# A nanobody against an NYN domain-containing protein

The starting design was a 113-residue nanobody, modelled against one face of an NYN domain-containing protein from unclassified Elusimicrobiota. The target sequence may represent a single domain of that protein. All structures and effects described here were computed, and none was checked by experiment.

Target sequence: MTVRLFCVDGTNLVRTAYGYGGPAHQAQEQADAERLVAILAQVCEDADGALELELFFDGAFRLMPECGLTGLRVRFTHEATADELILDRVRSRCWSGGGPVTVVTADAELGRLAQAEGGKWIRVAHGTPSESVARKIGGRFSR

Starting nanobody: DVQLVESGGGLVQPGGSLRLSCAASESILRLFPMAWYRQGPGEQRELVAVIFLNDKTKYADSVKGRFTISRDNAKNMVYLLMSNLRPEDTAVYYCNRLFLEPWGQGTQVTVSS

Predicted structure:
């Protein structure tokens, strides 16, 4: 079975103020992260095992790790950067021959590094709505 | 801010049944997959059931066949029907949107003879 893996740079996609916003910006970023997780979890369910998603957030986001009931896993970057974890995942997938891996990020440097490691890159702009991210992954749009 | 309030827990004998309820303060059930979590004594919080936007459901292996998640979007309610309860189902049960940390008080379920 060849399952497509998507590594989604969640923090990169939802951050708008990058440390300069107040509590209202943080609340909006948390809400956007919550929406992104919900839509991507539904994309995995709709794909019925054909794709898996790993979604990366820094520890400031309040999200539960998932324990295998969906094709979506939420991973926290803690002391490592999202770039480090995502590139490690791309390398691991490519070295194991486990199938295609695609990085979803607005960060062009990360995208190019992922391509250099044998992955693919879906470029998205900062603040891209979660439904648009889902469409780029080839999933269903939110109703 | 969405508020989620769990209720319906209690003390029940092994083999018994309970129905847990989760009331949402806003109309969110059409936008989010919903989940029940539980946390037993000395354990980490675990996901036990999910209901997706297309009404498909998934369950942890430990509860499959005994628990049923459902929802009523018009009433902003999520339910967990628990049957054939076992002592290991003893836990505080929490409701939230899938992948979101439960932040309510939860509802205690105790299965004991």
């Amino acid at each position: 079975m060849t399952v497509r893996l998507f590594c989604v740079d969640g923090t990169n996609l939802v951050r708008t103020a990058y440390g300069y916003g107040g509590p209202a910006h943080q609340a909006q970023e948390q809400a956007d992260a919550e929406r992104l997780v919900a839509i991507l979890a539904q994309v995995c369910e709709d794909a019925d095992g054909a794709l898996e998603l790993e979604l990366f957030f820094d520890g400031a986001f309040r999200l539960m790790p998932e324990c295998g009931l969906t094709g979506l896993r939420v991973r926290f970057t803690h002391e490592a950067t999202a770039d480090e974890l995502i590139l490690d995942r791309v390398r691991s997938r490519c070295w194991s021959g486990g199938g295609p891996v695609t990085v979803v990020t607005a960060d062009a440097e990360l995208g190019r590094l992922a391509q250099a490691e044998g992955g693919k890159w879906i470029r998205v702009a900062h603040g891209t709505p979660s439904e648009s991210v889902a469409r780029k992954i080839g999933g269903r749009f939110s109703r | 801010d969405v508020q989620l309030v769990e209720s319906g827990g209690g003390l029940v004998q092994p083999g018994g049944s309970l129905r847990l309820s989760c009331a949402a303060s806003e109309s969110i059930l059409r936008l989010f997959p919903m989940a029940w979590y539980r946390q037993g004594p000395g354990e980490q919080r675990e996901l036990v059931a999910v209901i997706f936007l297309n009404d498909k459901t998934k369950y942890a292996d430990s509860v499959k066949g005994r628990f049923t998640i459902s929802r009523d979007n018009a009433k902003n309610m999520v339910y967990l029907l628990m049957s054939n309860l076992r002592p290991e189902d003893t836990a505080v049960y929490y409701c939230n949107r899938l992948f979101l940390e439960p932040w309510g008080q939860g509802t205690q379920v105790t299965v004991s003879s």

Residues are numbered sequentially along each chain, not by an antibody scheme. The nanobody sat across a target helix spanning Glu34 to Asp46, a loop spanning Arg62 to Thr70, and a strand carrying Leu72 and Val74. Its CDR1 met the helix at Arg35 and Ala38, while CDR2 lay farther along, around Gln42 and Glu45. CDR3 reached between helix, loop and strand, and the framework leaned on the target's Met64 and Leu69.

Each step made one or more changes to the template, meaning the best design so far, and was judged against it.

## CDR3 and the neighbouring loops

Step 1, Phe99→Thr, was predicted to diminish binding sharply. The binder's Phe99, in CDR3, had nestled among the target's Val37, Ala41, Glu66, Leu72 and Val74, with a backbone hydrogen bond to Met64. With threonine, the model found no reliable placement for the nanobody. A short, partly polar side chain probably could not fill this largely hydrophobic pocket.

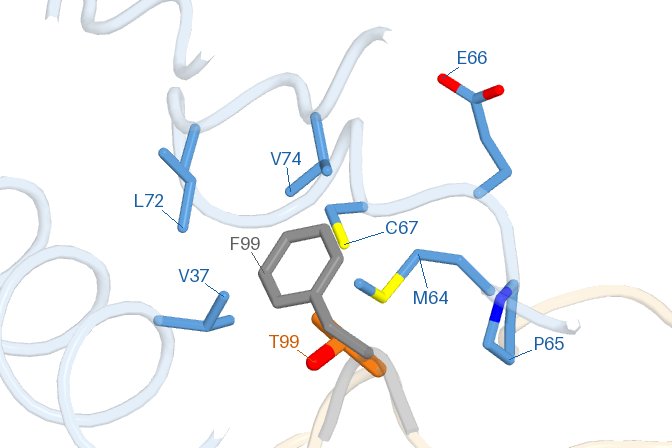
Phe99→Thr near the target's Val37, Met64, Leu72 and Val74, with the old side chain gray, the new one orange and target residues blue. Each close-up shows one of several predicted models, with close polar atoms joined by dashes; the text counts only contacts that most of the models share.

Step 2 combined Phe32→Gln, Lys58→Pro and Arg97→His, and the variant was far less likely to bind, by the model. Phe32 had rested on the target's Ala38, while Arg97 had no stable partner. Lys58 had formed a salt bridge with the target's Glu45 and a hydrogen bond to the backbone of Leu69. A proline side chain can make neither, though any of the three changes could have caused the uncertain docking.

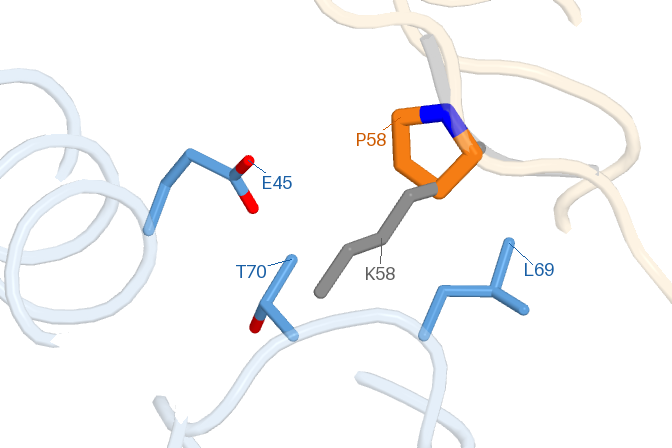
Lys58→Pro, superimposed on the template's pose, beside the target's Glu45, Leu69 and Thr70.

In step 3, Phe99→Gly was predicted to be severely damaging, and no dependable complex emerged. Glycine retains the backbone groups that bonded to the target's Met64, but offers nothing to Val37, Leu72 or Val74. That hydrogen bond was apparently insufficient without a side chain to fill the pocket.

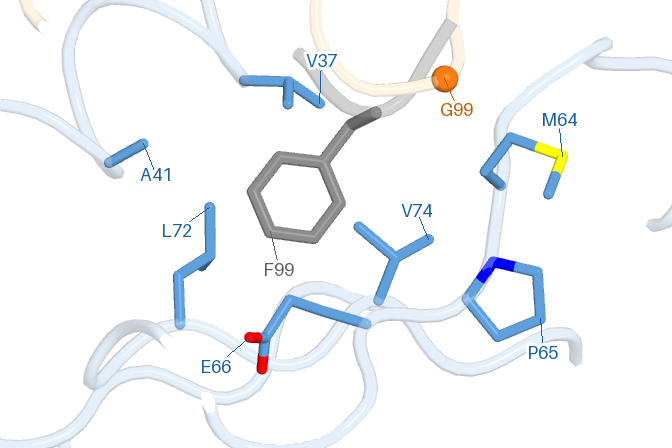
Phe99→Gly, overlaid on the template's pose, among the target's Val37, Ala41, Leu72 and Val74.

With Pro33→Tyr, Lys58→Met and Glu101→Asp, the step 4 variant was predicted to bind much more weakly. Tyrosine added bulk where Pro33 had met the target's small Ala38. Methionine removed the charge facing the target's Glu45, and aspartate shortened the side chain that had paired with its Arg62. Each could plausibly have contributed to the loss of a defined pose.

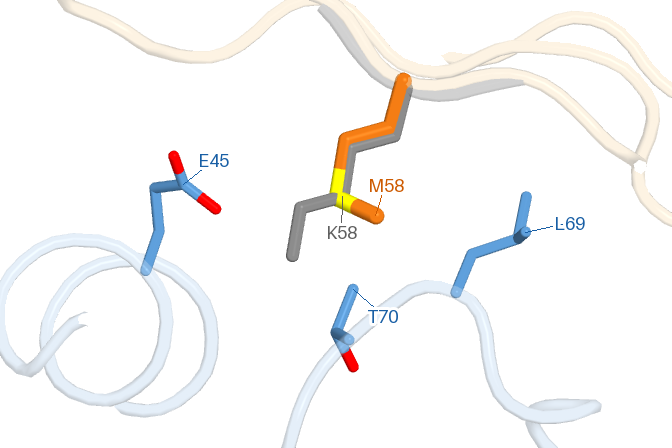
Lys58→Met, placed on the template's pose, with the target's Glu45, Leu69 and Thr70.

Step 5 made the single change Leu98→Met, which was predicted to diminish binding greatly. This CDR3 leucine had only grazed the target's Val37, Ala41 and Thr70, so the contacts do not explain why the docking became uncertain. Its branched shape may have helped support the loop.

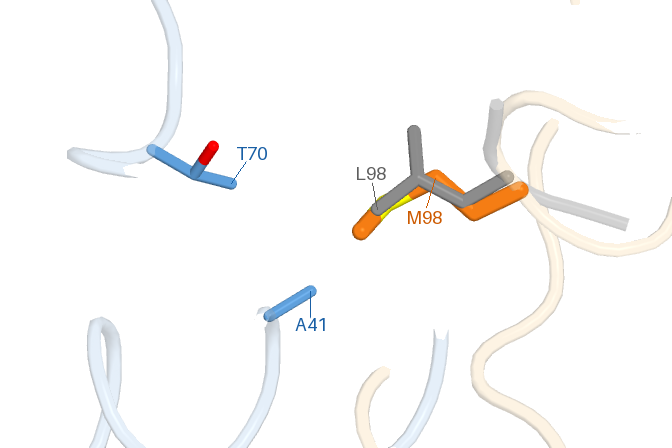
Leu98→Met next to the target's Ala41 and Thr70.

Leu31→Ala, Tyr59→Phe and Phe99→Lys, introduced in step 6, left the nanobody much less likely to bind, by the model. Leu31 had bonded to the target's Arg35 through its backbone, which alanine could also do, and Tyr59 had merely brushed the target's Leu69. A lysine charge in the hydrophobic pocket was the likeliest reason that no clear pose formed, although it was not tested alone.

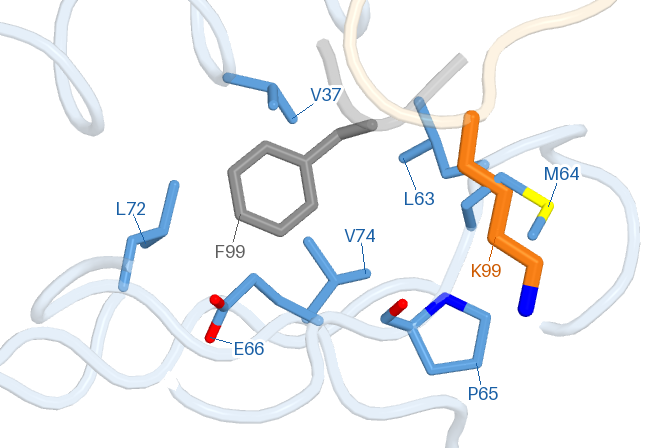
Phe99→Lys, superimposed on the template's pose, near the target's Val37, Glu66, Leu72 and Val74.

## Along the helix and the adjoining target loop

Step 7 brought Leu53→Thr, Lys58→Arg and Leu100→Phe, a set predicted to be highly damaging. Leu53 had lain against the target's Gln42, and Leu100 against its Glu34. Threonine offers less nonpolar surface and phenylalanine needs more room, while arginine keeps the charge facing the target's Glu45 but alters its geometry. The model could not place the variant reliably, and the effects could not be separated.

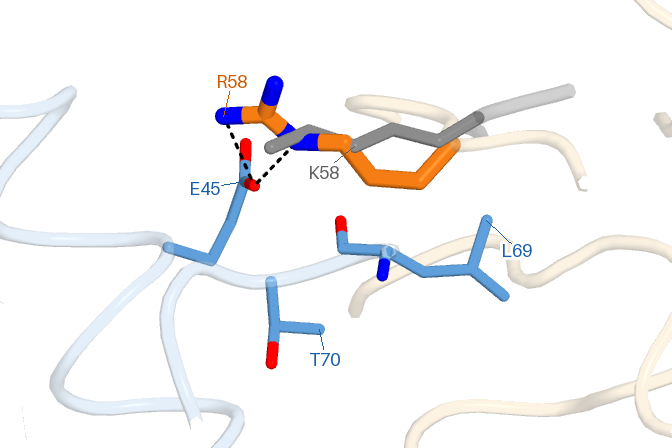
Lys58→Arg beside the target's Glu45, Leu69 and Thr70.

For step 8, Lys56→Ser, Leu100→Phe and Glu101→Arg together were predicted to diminish binding steeply. Serine shortened a side chain that had lain along the target's Glu45, and phenylalanine again added bulk by its Glu34. Arginine put a positive charge where Glu101 had paired with the target's Arg62. The resulting repulsion may have helped unsettle the complex.

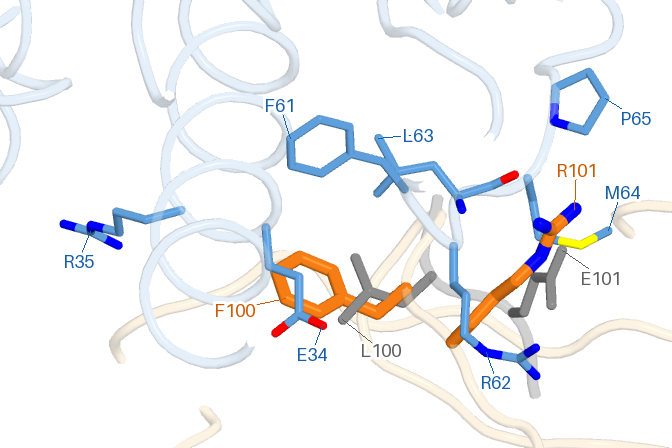
Glu101→Arg and Leu100→Phe, overlaid on the template's pose, near the target's Glu34, Arg35, Arg62 and Met64.

The step 9 variant, carrying Val50→Thr, Phe99→Tyr and Glu101→Asp, was predicted to bind far more weakly. Val50 had made only glancing contact with the target's Leu69. Tyrosine added a hydroxyl that the pocket may not have accommodated, and aspartate had less reach toward the target's Arg62. Although each change was chemically modest, together they left the pose unresolved.

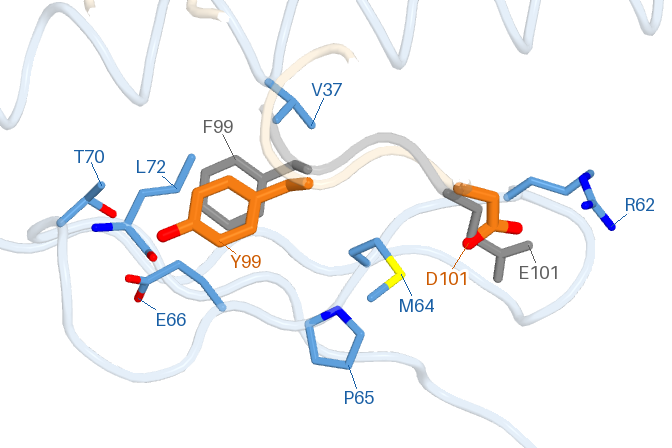
Phe99→Tyr and Glu101→Asp, placed on the template's pose, with the target's Val37, Arg62, Met64 and Leu72.

In step 10, Phe52→Asn alone made the nanobody far less likely to bind, by the model. This CDR2 ring had covered the target's Ala41, Gln42, Glu45 and Thr70, bridging helix and loop. Even polar residues expose carbon surfaces that a ring can rest against. Small, polar asparagine probably could not cover them, and no convincing docking remained.

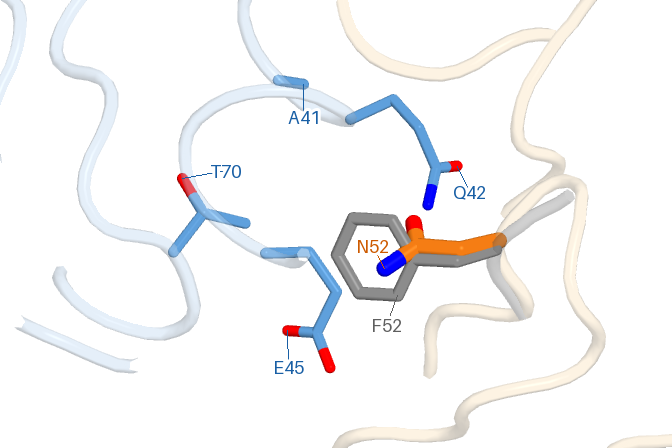
Phe52→Asn, superimposed on the template's pose, facing the target's Ala41, Gln42, Glu45 and Thr70.

## Around the pocket between helix and strand

Step 11 rewrote part of CDR3 with Leu98→Pro, Phe99→Leu and Leu100→Phe, which was predicted to be very damaging. Proline restricts the backbone, and here it sat right beside the residue that bonded to the target's Met64. Leucine kept position 99 hydrophobic, but with both neighbours altered and no trustworthy pose, its own fit remained unknown.

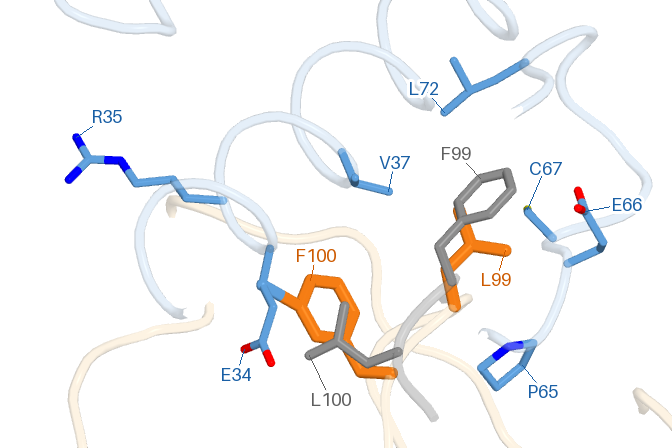
Phe99→Leu and Leu100→Phe near the target's Glu34, Val37, Glu66 and Leu72.

Val50→Met, Asn54→Arg and Phe99→Lys made up step 12 and were predicted to diminish binding drastically. Val50 had been in faint contact with the target's Leu69, and Asn54 with its Gln42, Glu45 and Asp46. Arginine might suit that acidic patch, but the variant did not dock reliably. As in step 6, a charge in the pocket was a plausible cause.

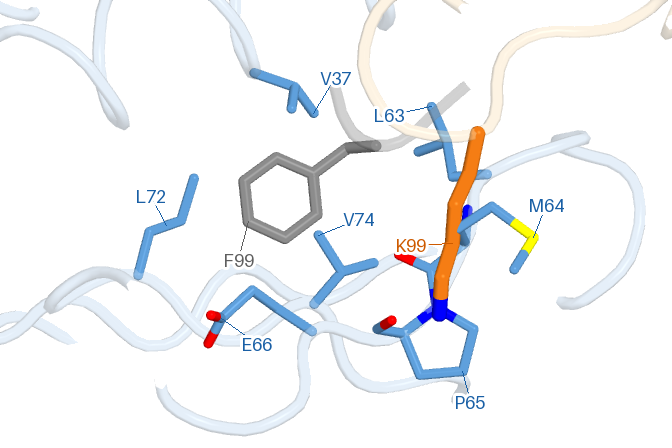
Phe99→Lys, overlaid on the template's pose, among the target's Val37, Met64, Leu72 and Val74.

Step 13, Phe99→Met, was predicted to boost binding. Methionine gave up the contact with the target's Ala41 but still met Val37, Glu66, Leu72 and Val74, and kept the backbone bond to Met64. Nearby, the binder's Leu100 gained contact with the target's Val37, and its Trp103 replaced Glu101 and Pro102 against Met64. A long, flexible, nonpolar side chain may have filled the pocket, as threonine and glycine could not, while letting CDR3 settle better than the rigid ring did. This variant became the template.

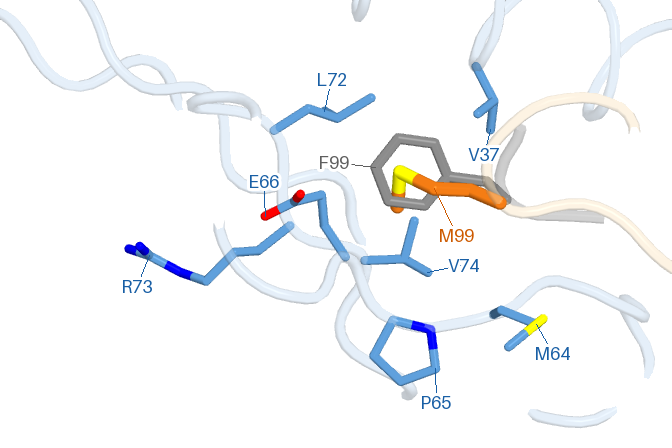
Phe99→Met with the target's Val37, Met64, Glu66, Leu72 and Val74.

## The helix face and the loops that meet it

Step 14 added Leu31→Phe, Lys56→Phe and Pro102→Gly, and the result was predicted to bind much more weakly than the new template. One ring went in where the binder's backbone had bonded to the target's Arg35, and another replaced a positive side chain beside its Glu45. Pro102 had no persistent target contact, but glycine may have loosened CDR3. No firm pose was found, and no single change could be blamed.

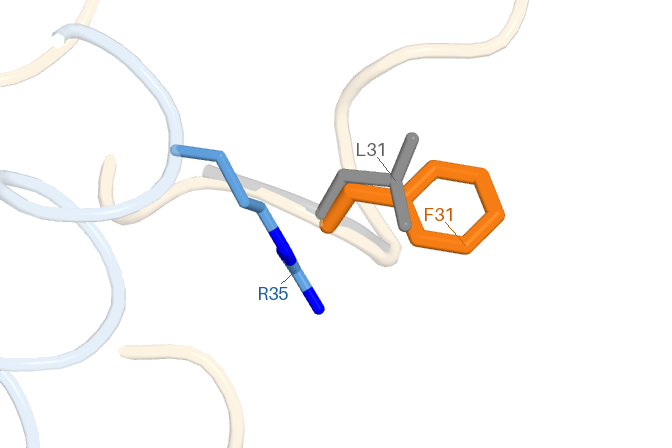
Leu31→Phe, placed on the template's pose, beside the target's Arg35.

Leu53→Ala, in step 15, was predicted to be strongly damaging. The CDR2 leucine had met the target's Gln42 through both its side chain and a backbone hydrogen bond. Alanine could in principle keep that bond, so the uncertain docking suggested that the larger nonpolar side chain mattered. Step 7, which included threonine here, was consistent with that reading.

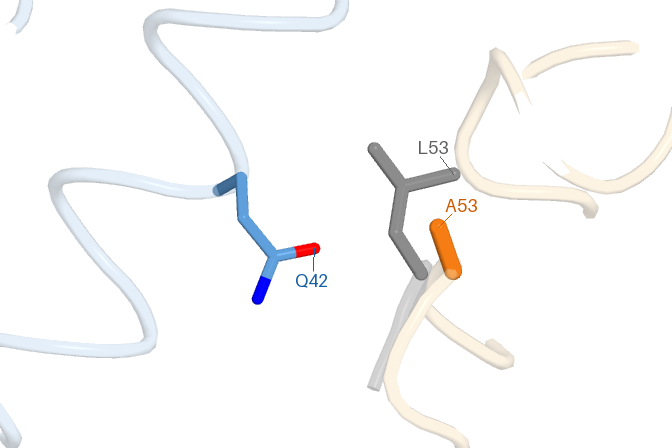
Leu53→Ala, superimposed on the template's pose, next to the target's Gln42.

Step 16 combined Pro33→Leu, Arg97→Lys and Leu100→Val, and the variant was predicted to bind more tightly. Leu33 kept the contact with the target's Ala38 and extended to Ala41. Lys97 preserved a salt bridge to the target's Glu34 that Arg97 had acquired in the Met99 template. Val100 stayed against Glu34 but no longer reached Val37.

Elsewhere, the binder's Glu101 gained a backbone hydrogen bond with the target's Arg62 and settled against Arg62 and Met64. The binder's Phe32 left the target's Ala38, and Met99 lost contact with Leu72. Better coverage of the helix by a medium-sized nonpolar residue may have helped, but the gain belonged to the three changes together, and all were kept.

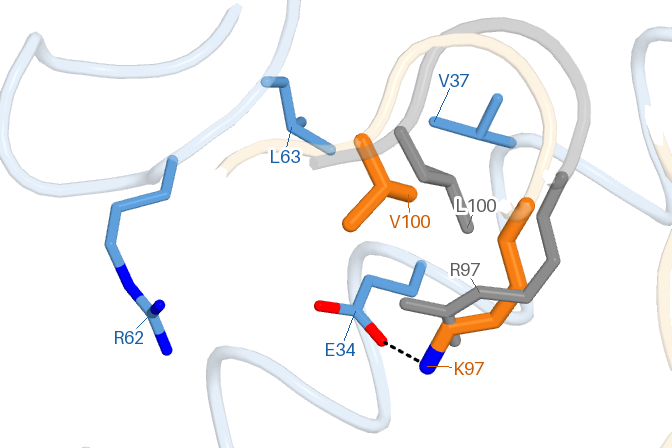
Leu100→Val and Arg97→Lys near the target's Glu34, Val37 and Arg62.

## The interface as a whole

The best design carried Pro33→Leu, Arg97→Lys, Phe99→Met and Leu100→Val. It was predicted to bind far more tightly than the starting nanobody, with a confidently modelled interface.

Final nanobody: DVQLVESGGGLVQPGGSLRLSCAASESILRLFLMAWYRQGPGEQRELVAVIFLNDKTKYADSVKGRFTISRDNAKNMVYLLMSNLRPEDTAVYYCNKLMVEPWGQGTQVTVSS

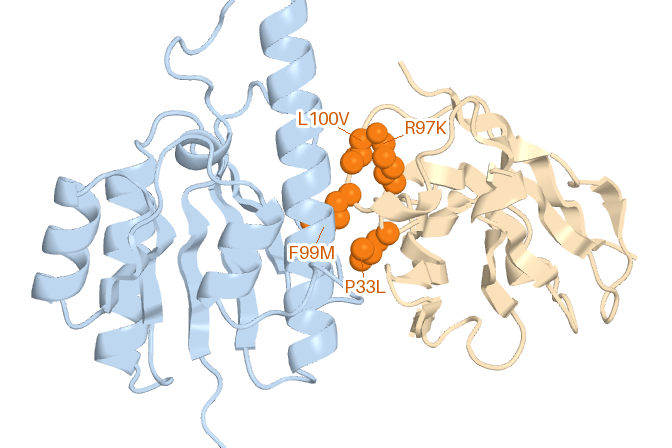
The whole final complex, with the target pale blue, the binder pale orange and side chains that differ from the start as orange spheres.

Against this target, the predictions favor a long, nonpolar side chain at binder position 99, reaching the target's Val37 and Val74 while its backbone bonds to Met64. Methionine did best among those tried. They also favor keeping the binder's aromatic Phe52 across the target's Gln42, Glu45 and Thr70, its Leu53 against Gln42, and its Leu98 in CDR3. Single changes supported each of these preferences.

With less certainty, because the evidence came from combined changes, the predictions favor leucine at binder position 33 over the target's alanines and a compact valine at 100. They also favor lysines at binder positions 58 and 97, paired with the target's Glu45 and Glu34, and glutamate at 101 beside its Arg62.

The clearest changes to avoid, by the model, are a very small or short polar residue at binder position 99, asparagine at 52, alanine at 53 and methionine at 98. Lysine at 99 and phenylalanine at 100 also warrant caution: neither was tested alone, but every variant carrying one was predicted to bind much more weakly.